The target, a bacterial plasmid stabilization system protein: MYQIILEKKVQKFLLKHKGQPLVAQFRQALTQLALNPYQNNLDIKILVGLPHSYRLRIGKWRFLYEIIDEKIIINFFDAGAR

The starting antibody Fv, with heavy and light variable domains: VH: QVQLQESGPGLVAPSQSLSITCTVSGFSLTSSVMNWVRQPPGKGLEWLGMIGYDGKTYYNSALKSRLSISKDNSKSQVFLKMNSLHTDDTARYYCARLTATSLMYWGQGTTLTVSS VL: DIVLTQSPASLSASVGETVTITCRASGNLYGNAAWYQQKQGKSPQLLVYYSFFLEDGVPSRFSGSGSGTQYSLKINSLQPDDFGSYYCQHVNLSPFTFGGGTKLEIK

Backbone model:
Amino acid sequence: MYQIILEKKVQKFLLKHKGQPLVAQFRQALTQLALNPYQNNLDIKILVGLPHSYRLRIGKWRFLYEIIDEKIIINFFDAGAR
Amino acid sequence: QVQLQESGPGLVAPSQSLSITCTVSGFSLTSSVMNWVRQPPGKGLEWLGMIGYDGKTYYNSALKSRLSISKDNSKSQVFLKMNSLHTDDTARYYCARLTATSLMYWGQGTTLTVSS
Amino acid sequence: DIVLTQSPASLSASVGETVTITCRASGNLYGNAAWYQQKQGKSPQLLVYYSFFLEDGVPSRFSGSGSGTQYSLKINSLQPDDFGSYYCQHVNLSPFTFGGGTKLEIK
Repeated sequence: MYQIILEKKVQKFLLKHKGQPLVAQFRQALTQLALNPYQNNLDIKILVGLPHSYRLRIGKWRFLYEIIDEKIIINFFDAGAR
Repeated sequence: QVQLQESGPGLVAPSQSLSITCTVSGFSLTSSVMNWVRQPPGKGLEWLGMIGYDGKTYYNSALKSRLSISKDNSKSQVFLKMNSLHTDDTARYYCARLTATSLMYWGQGTTLTVSS
Repeated sequence: DIVLTQSPASLSASVGETVTITCRASGNLYGNAAWYQQKQGKSPQLLVYYSFFLEDGVPSRFSGSGSGTQYSLKINSLQPDDFGSYYCQHVNLSPFTFGGGTKLEIK
């Protein structure tokens, strides 16, 4: 059960797209990640060259995050179109 | 359309056990995190616990020894069981669906009265 | 467990006024705070999630803010329909706890 942190770039992206179906899909994905970031059915890839960093894909959008296991934190630091 | 409906016994004697069922529709329990919340008459909201999509359970630390949450994915049902009831357990009991940062969908709640 | 101290416990205000309700946490929530409105006899309804996002259908006169341990709900231009109780909640770490509530009464 991980804590979700959204950095400002991600917050701004979600605000820009408020009300769109992909925002609801992202919120659902966060629920799954918070419970188990390593075993889920989400479209996730490991980011090469960044430790403990991952890409979540929601439709044509992508969200970059890192997992800080010692603090039980998932930190989303980037969002955008692919 | 998302719907949540609680059902329970209404009236139970002290020291007995409670079983409340939350029946859901419009979404799958296999991808959902379900919560139980209660509200004593005239008082605030108290989180009781939750069950994840994988079946893991989390409980209010003060009530943990008396609570059990389970589910049946195929029947779209979530269950709350509470043992050793006290009159202080008199409350309206809600089920609610967690969306990462909030309880987005709530049932109407069902009232439990614990009285001798 | 994180304790949420909500203030004021009750508030009377006139239609058209602006009110602010605060929620102080005993530990950092990292923005994982939600606000609910509950009208008498009804289930709670989500207003704000992740401290500042308005749920779809919530009027823009509602706004949330805060970070760390301090969070607020602001209601501009208060309407008769805004009468009821308001609760903050954290969804940061289990157990998830609620503030004690604020009862908003129209003068």

The site combines the target's N-terminal strand with neighboring helices. The light chain hydrogen-bonds to the strand backbone at Ile4 and Leu6 and covers helical Gln11, Leu14 and Leu15. The heavy chain meets the target's Met1 and the helical face from Arg27 to Leu35, and both chains touch Arg27. Residues are numbered sequentially along each chain. Every structure and outcome here is computed, not measured. Each design is compared with its parent, the best design up to that point.

The first design combines heavy Tyr58Phe with light Asn92Ser and is favored by the calculation. Heavy Phe58 rests against target Leu35 as the tyrosine does, so the hydroxyl seems dispensable. Light Ser92 hydrogen-bonds to target Gln3, which the asparagine merely touches. Elsewhere, the backbone of light Leu54 gains a hydrogen bond to target Lys18, while light Tyr50 leaves Gln11. Neither mutation can be credited alone, and both pass into the new parent.

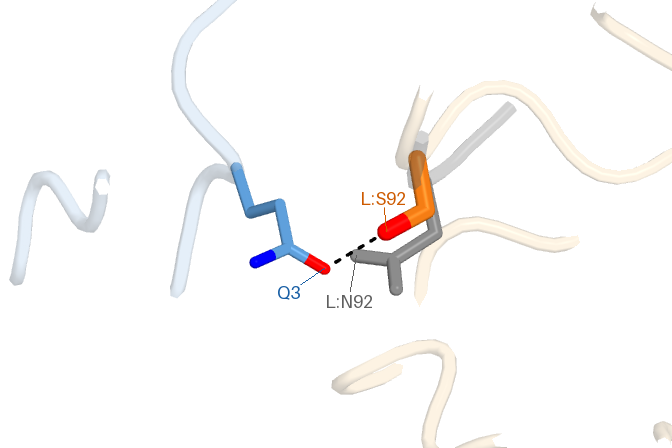
Light Asn92Ser beside target Gln3, with the old side chain gray, the new one orange and target residues blue. Dashes in these pictures mark polar contacts in a single prediction; a bond that most other predictions lack is treated as absent in the text.

Heavy Leu98Ile with light Glu55Gly ranks far worse. In the parent, heavy Leu98 lies against target Met1 and Thr31, and light Glu55 forms a salt bridge with Arg27. Glycine cannot keep that bridge, and isoleucine reshapes a nonpolar contact, but the variant yields no reliable model in which to separate these effects.

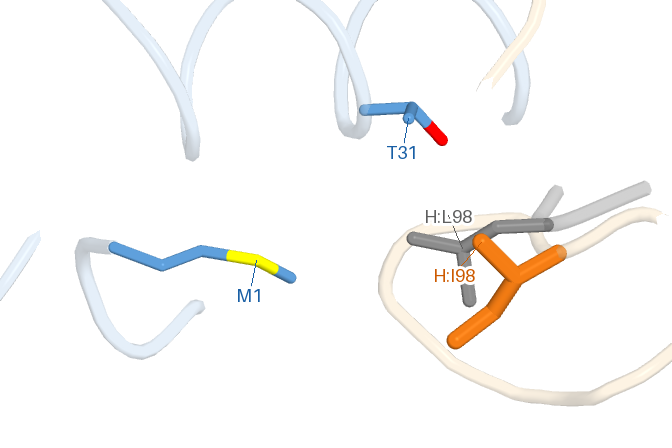
Heavy Leu98Ile with target Met1 and Thr31.

With heavy Met50Phe and light Glu55Asp, the modelled interaction gets much weaker. Both positions keep their partners: heavy Phe50 touches target Met1, and light Asp55 still pairs with Arg27. However, heavy Phe58 loses target Leu35 and light Leu93 loses Gln3. A rigid ring or a shorter acid may shift the fit, though the contacts do not show which is responsible.

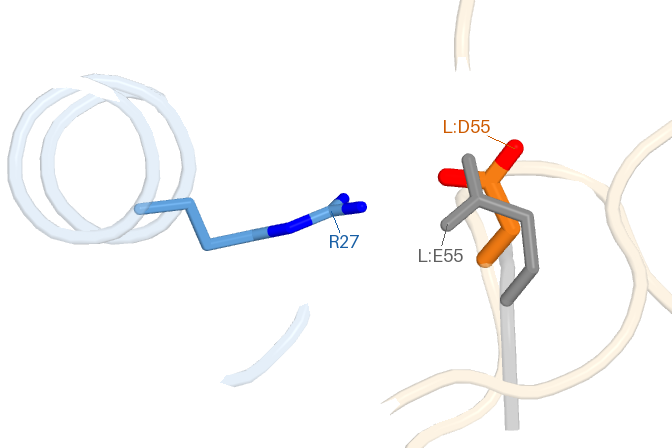
Light Glu55Asp with target Arg27.

Heavy Gly52Arg is strongly disfavored by the calculation. The glycine only grazes target Leu35, and with arginine no dependable binding geometry emerges. A long, charged side chain probably finds too little room here.

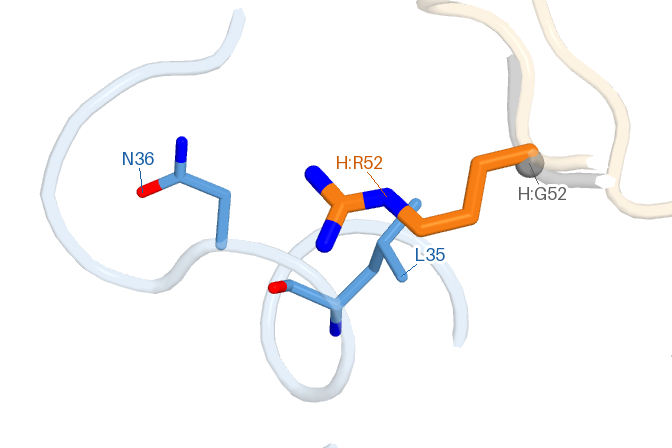
Heavy Gly52Arg, laid onto the parent's pose, with target Leu35 and Asn36.

Pairing heavy Gly52Gln with light Leu93Val gives a design that ranks worse. Heavy Gln52 does reach target Leu35, but heavy Val33, Met50 and Phe58 lose their contacts with Thr31, Met1 and Leu35, respectively. The shorter light Val93 also draws back from target Gln3. Together with the arginine result, this suggests that bulk at heavy 52 props the surfaces apart, although the valine may share the cost.

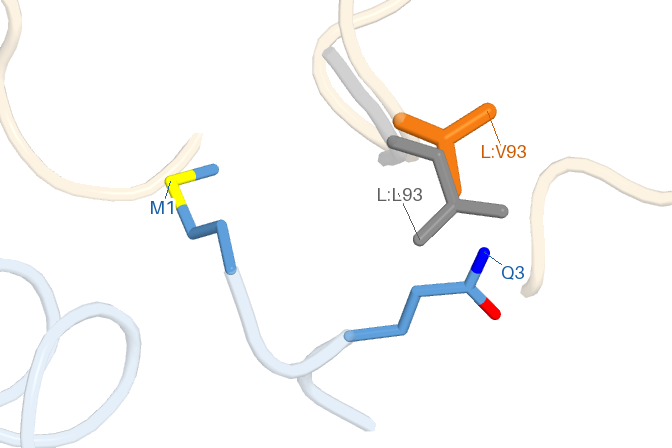
Light Leu93Val with target Met1 and Gln3.

Made alone, heavy Leu98Ile leaves the modelled interaction weaker. Isoleucine loses target Met1 and only brushes Thr31, perhaps because branching close to the backbone puts its bulk in the wrong place. Farther off, target Lys18 loses both its hydrogen bond to light Leu54 and its salt bridge with light Asp56. The setback is smaller than in the earlier pair, implying that light Glu55Gly adds a penalty there.

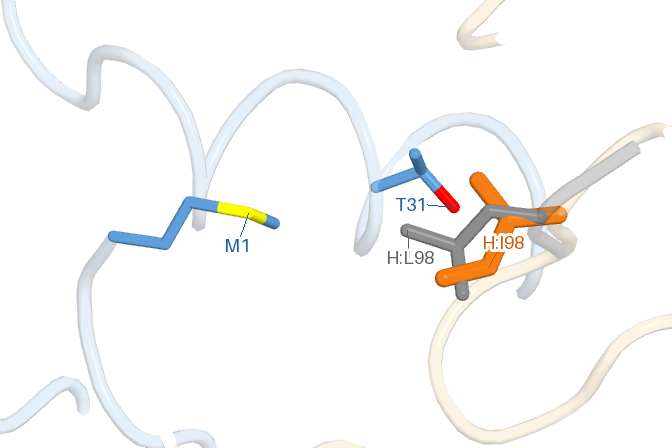
Heavy Leu98Ile on its own, with target Met1 and Thr31.

Heavy Tyr53Asp with heavy Thr99Ser ranks about level with the parent, which is retained. Heavy Tyr53 lies across target Gln32 and Leu35 and hydrogen-bonds to the Gln32 backbone, whereas aspartate makes only glancing contact with these residues and Asn36. Heavy Ser99 loosens the threonine's contact with target Arg27, and light Phe53 slips off Gln11. The contacts do not explain why these losses cost so little.

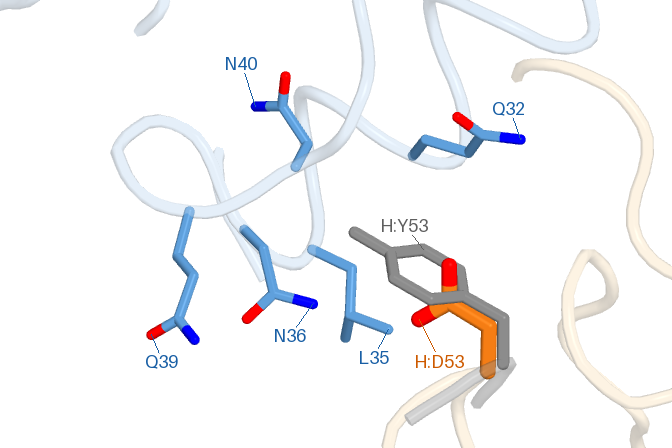
Heavy Tyr53Asp with target Gln32, Leu35, Asn36, Gln39 and Asn40.

The calculation favors light Phe96Tyr, and it enters the parent. Tyrosine actually makes less contact with target Met1 than phenylalanine does, but heavy Phe58 now reaches that methionine. The benefit may therefore be indirect, with the added hydroxyl adjusting how the two chains surround the target's N-terminus.

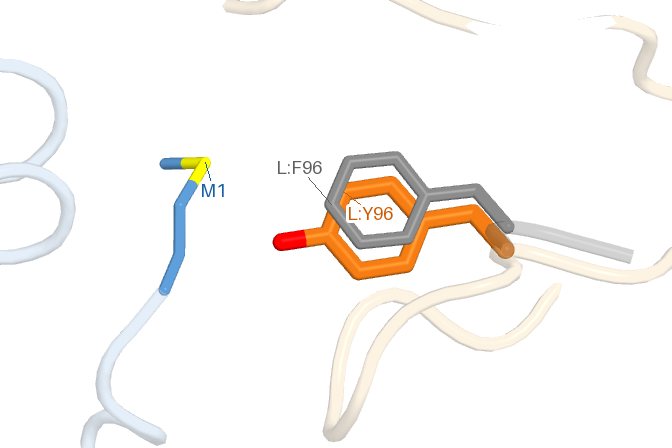
Light Phe96Tyr with target Met1.

Light Asp56Gln ranks worse. The aspartate forms a salt bridge with target Lys18, while the neutral glutamine just skims Gly19. The backbone hydrogen bond from light Leu54 to Lys18 disappears too, suggesting that the charge pair helps hold this edge of the interface in place.

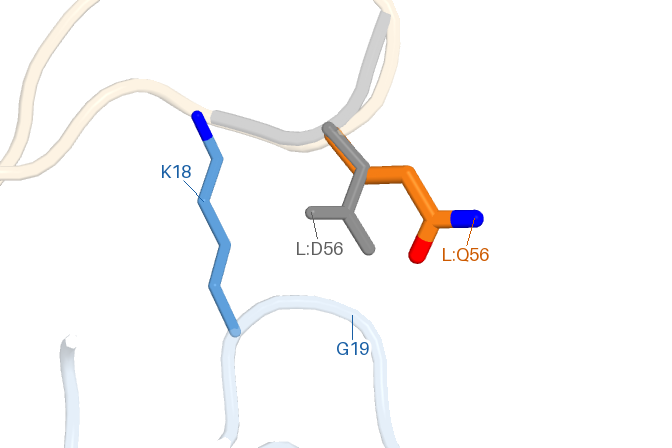
Light Asp56Gln with target Lys18 and Gly19.

When heavy Thr101Phe is joined by light Tyr30Asn, the modelled interaction gets stronger. Heavy Thr101 has no lasting contact with the target, but phenylalanine settles against Ile4, Leu6 and Leu30, a nonpolar patch between strand and helix that suits an aromatic ring. Light Asn30 keeps the tyrosine's contacts with target Gln3 and Ile5 and adds a hydrogen bond to Gln3. Light Ser92 trades its own bond to Gln3 for simple contact, and light Leu93 reaches target Ile72. Covering the patch is a plausible source of the gain, though it is not tested separately. Both mutations are carried forward.

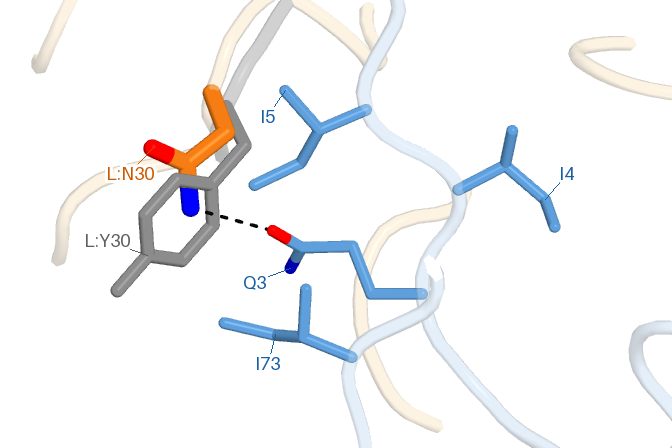
Light Tyr30Asn with target Gln3, Ile4, Ile5 and Ile73.

Heavy Tyr53Trp with light Asp56Glu is disfavored. Tryptophan still covers target Gln32 and Leu35 but lacks the tyrosine's hydrogen bond. Light Glu56 keeps the negative charge yet loses target Lys18, so side-chain length appears to matter for that salt bridge. A new backbone hydrogen bond from heavy Ala100 to target Arg27 does not rescue the pair.

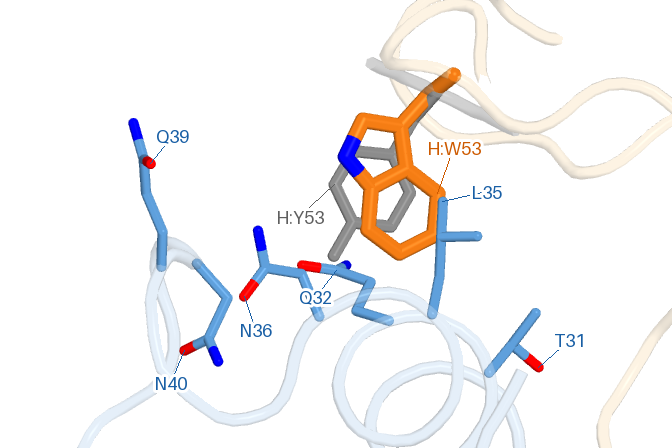
Heavy Tyr53Trp with target Thr31, Gln32, Leu35, Asn36, Gln39 and Asn40.

The modelled interaction also weakens with heavy Tyr53Ile. Isoleucine touches target Gln32 and Leu35 but cannot bond to the Gln32 backbone, and light Leu93 loses target Ile72. The missing hydrogen bond is at most a partial explanation, since the aspartate design lacks it too and holds level. This position may prefer a polar tip to nonpolar bulk alone.

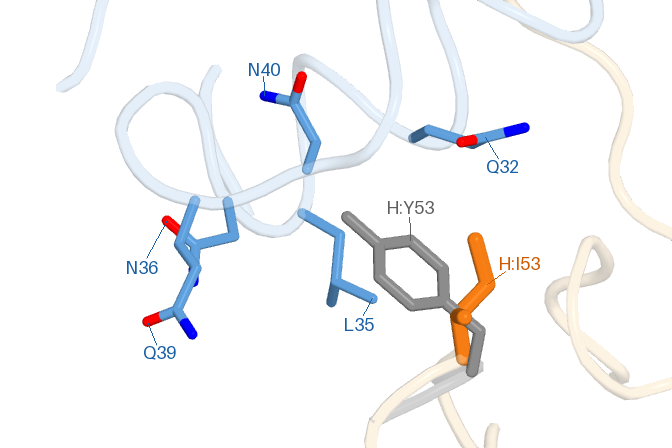
Heavy Tyr53Ile with target Gln32, Leu35, Asn36, Gln39 and Asn40.

Heavy Ser102Arg ranks far below the parent. The small serine hydrogen-bonds to target Arg27, and its replacement leaves no trustworthy model of the complex. Crowding is a likely cause, possibly compounded by placing one positive charge against another.

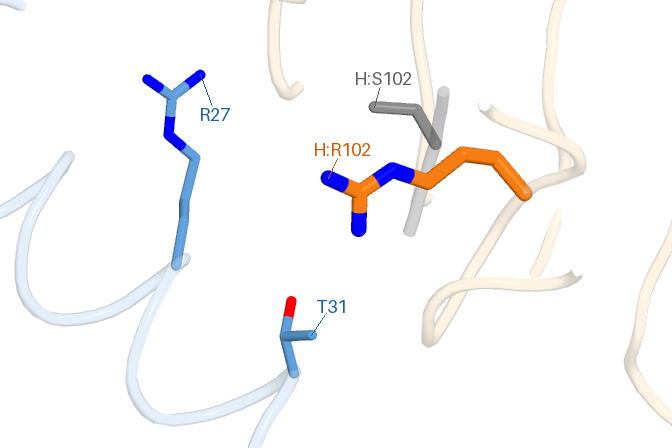
Heavy Ser102Arg with target Arg27 and Thr31.

Combining heavy Leu98Met with light Asn32Tyr makes the modelled interaction much weaker. Methionine retains little of the leucine's contact with target Met1 and Thr31. Light Tyr32 preserves the hydrogen bond to the target's Ile4 backbone and adds contact with Gln3 and Ile4, while light Ser92 regains its bond to Gln3. Yet heavy Phe58 loses target Met1, heavy Ala100 loses Arg27 and light Asn30 loses Ile5. Either mutation could be disturbing the wider fit.

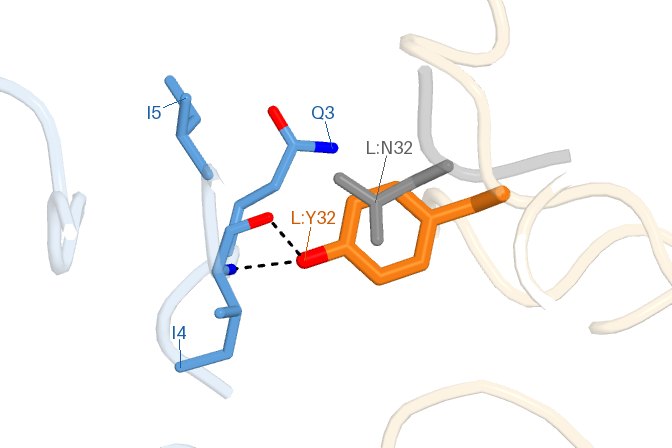
Light Asn32Tyr with target Gln3, Ile4 and Ile5.

The calculation strongly disfavors heavy Met104Gln with light Asn32Ile. Heavy Gln104, like the methionine, scarcely meets target Arg27. Light Ile32 touches target Gln3 but has no polar group to bond with the Ile4 backbone. Heavy Leu98, heavy Ala100 and light Leu93 also lose contact with target Met1, Arg27 and Ile72, respectively. Both replacements of light Asn32 thus accompany large setbacks, hinting that a compact polar residue suits the strand edge, although neither is tested alone.

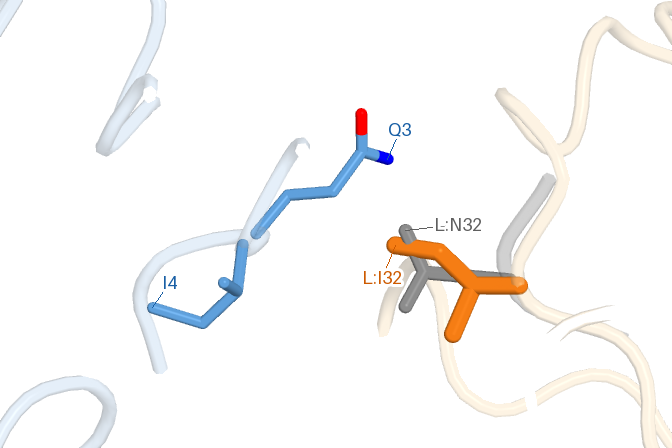
Light Asn32Ile with target Gln3 and Ile4.

Heavy Thr99Asp with heavy Met104Arg ranks better and becomes the parent. Heavy Asp99 keeps the threonine's contact with target Arg27 and adds a salt bridge. Heavy Arg104 lies against that same arginine more closely than methionine does, despite the like charge. Arginines can stack, and the nearby aspartate may offset their repulsion. Light Tyr49 gains a hydrogen bond to target Arg27 and heavy Asp54 reaches Leu35, while light Glu55 gives up its salt bridge and heavy Arg97 its bond to target Gln28. The gain belongs to the pair, which rearranges the partners of Arg27.

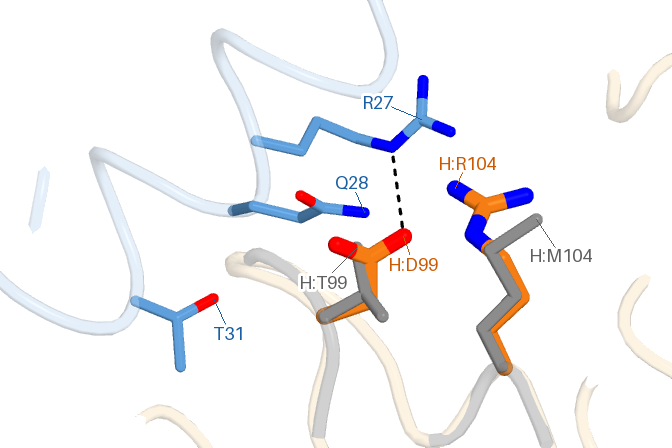
Heavy Thr99Asp and heavy Met104Arg with target Arg27, Gln28 and Thr31.

This design is the best overall: VH: QVQLQESGPGLVAPSQSLSITCTVSGFSLTSSVMNWVRQPPGKGLEWLGMIGYDGKTFYNSALKSRLSISKDNSKSQVFLKMNSLHTDDTARYYCARLDAFSLRYWGQGTTLTVSS VL: DIVLTQSPASLSASVGETVTITCRASGNLNGNAAWYQQKQGKSPQLLVYYSFFLEDGVPSRFSGSGSGTQYSLKINSLQPDDFGSYYCQHVSLSPYTFGGGTKLEIK

It carries heavy Tyr58Phe, Thr99Asp, Thr101Phe and Met104Arg, with light Tyr30Asn, Asn92Ser and Phe96Tyr. It ranks far better than the start, and its interface is predicted with confidence.

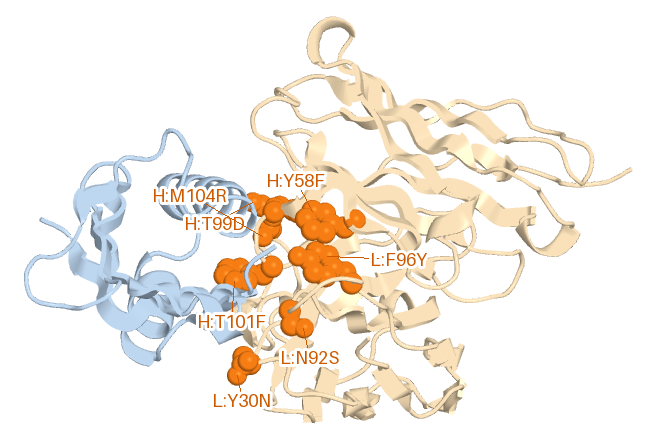
The whole final complex, with the target pale blue, the binder pale orange and side chains that differ from the start as orange spheres.

For this target, the predictions favor nonpolar contacts framed by well-placed polar ones. The preferred design sets an aromatic ring at heavy 101 against target Ile4, Leu6 and Leu30, and leucine at heavy 98 against Met1 and Thr31. Heavy Met50, Tyr53 and Phe58 cover target Met1, Gln32 and Leu35, while light Phe52 and Phe53, never varied, cover the helix around Leu15. Along the target's strand, the predictions favor small polar side chains at light 30, 32 and 92, alongside the backbone bond from light Tyr50, with tyrosine at light 96 near Met1. Each basic residue has an acidic partner: light Asp56 for target Lys18, and heavy Asp99, introduced together with heavy Arg104, for Arg27.

The calculations argue against bulk at heavy 52, arginine at heavy 102, isoleucine at heavy 53 or 98, and neutralizing light Asp56. Lengthening that aspartate or replacing light Glu55 or Asn32 also looks risky, though that evidence comes from paired mutations. Across the site, a new local contact tends to be a poor trade in these models when established contacts elsewhere come loose.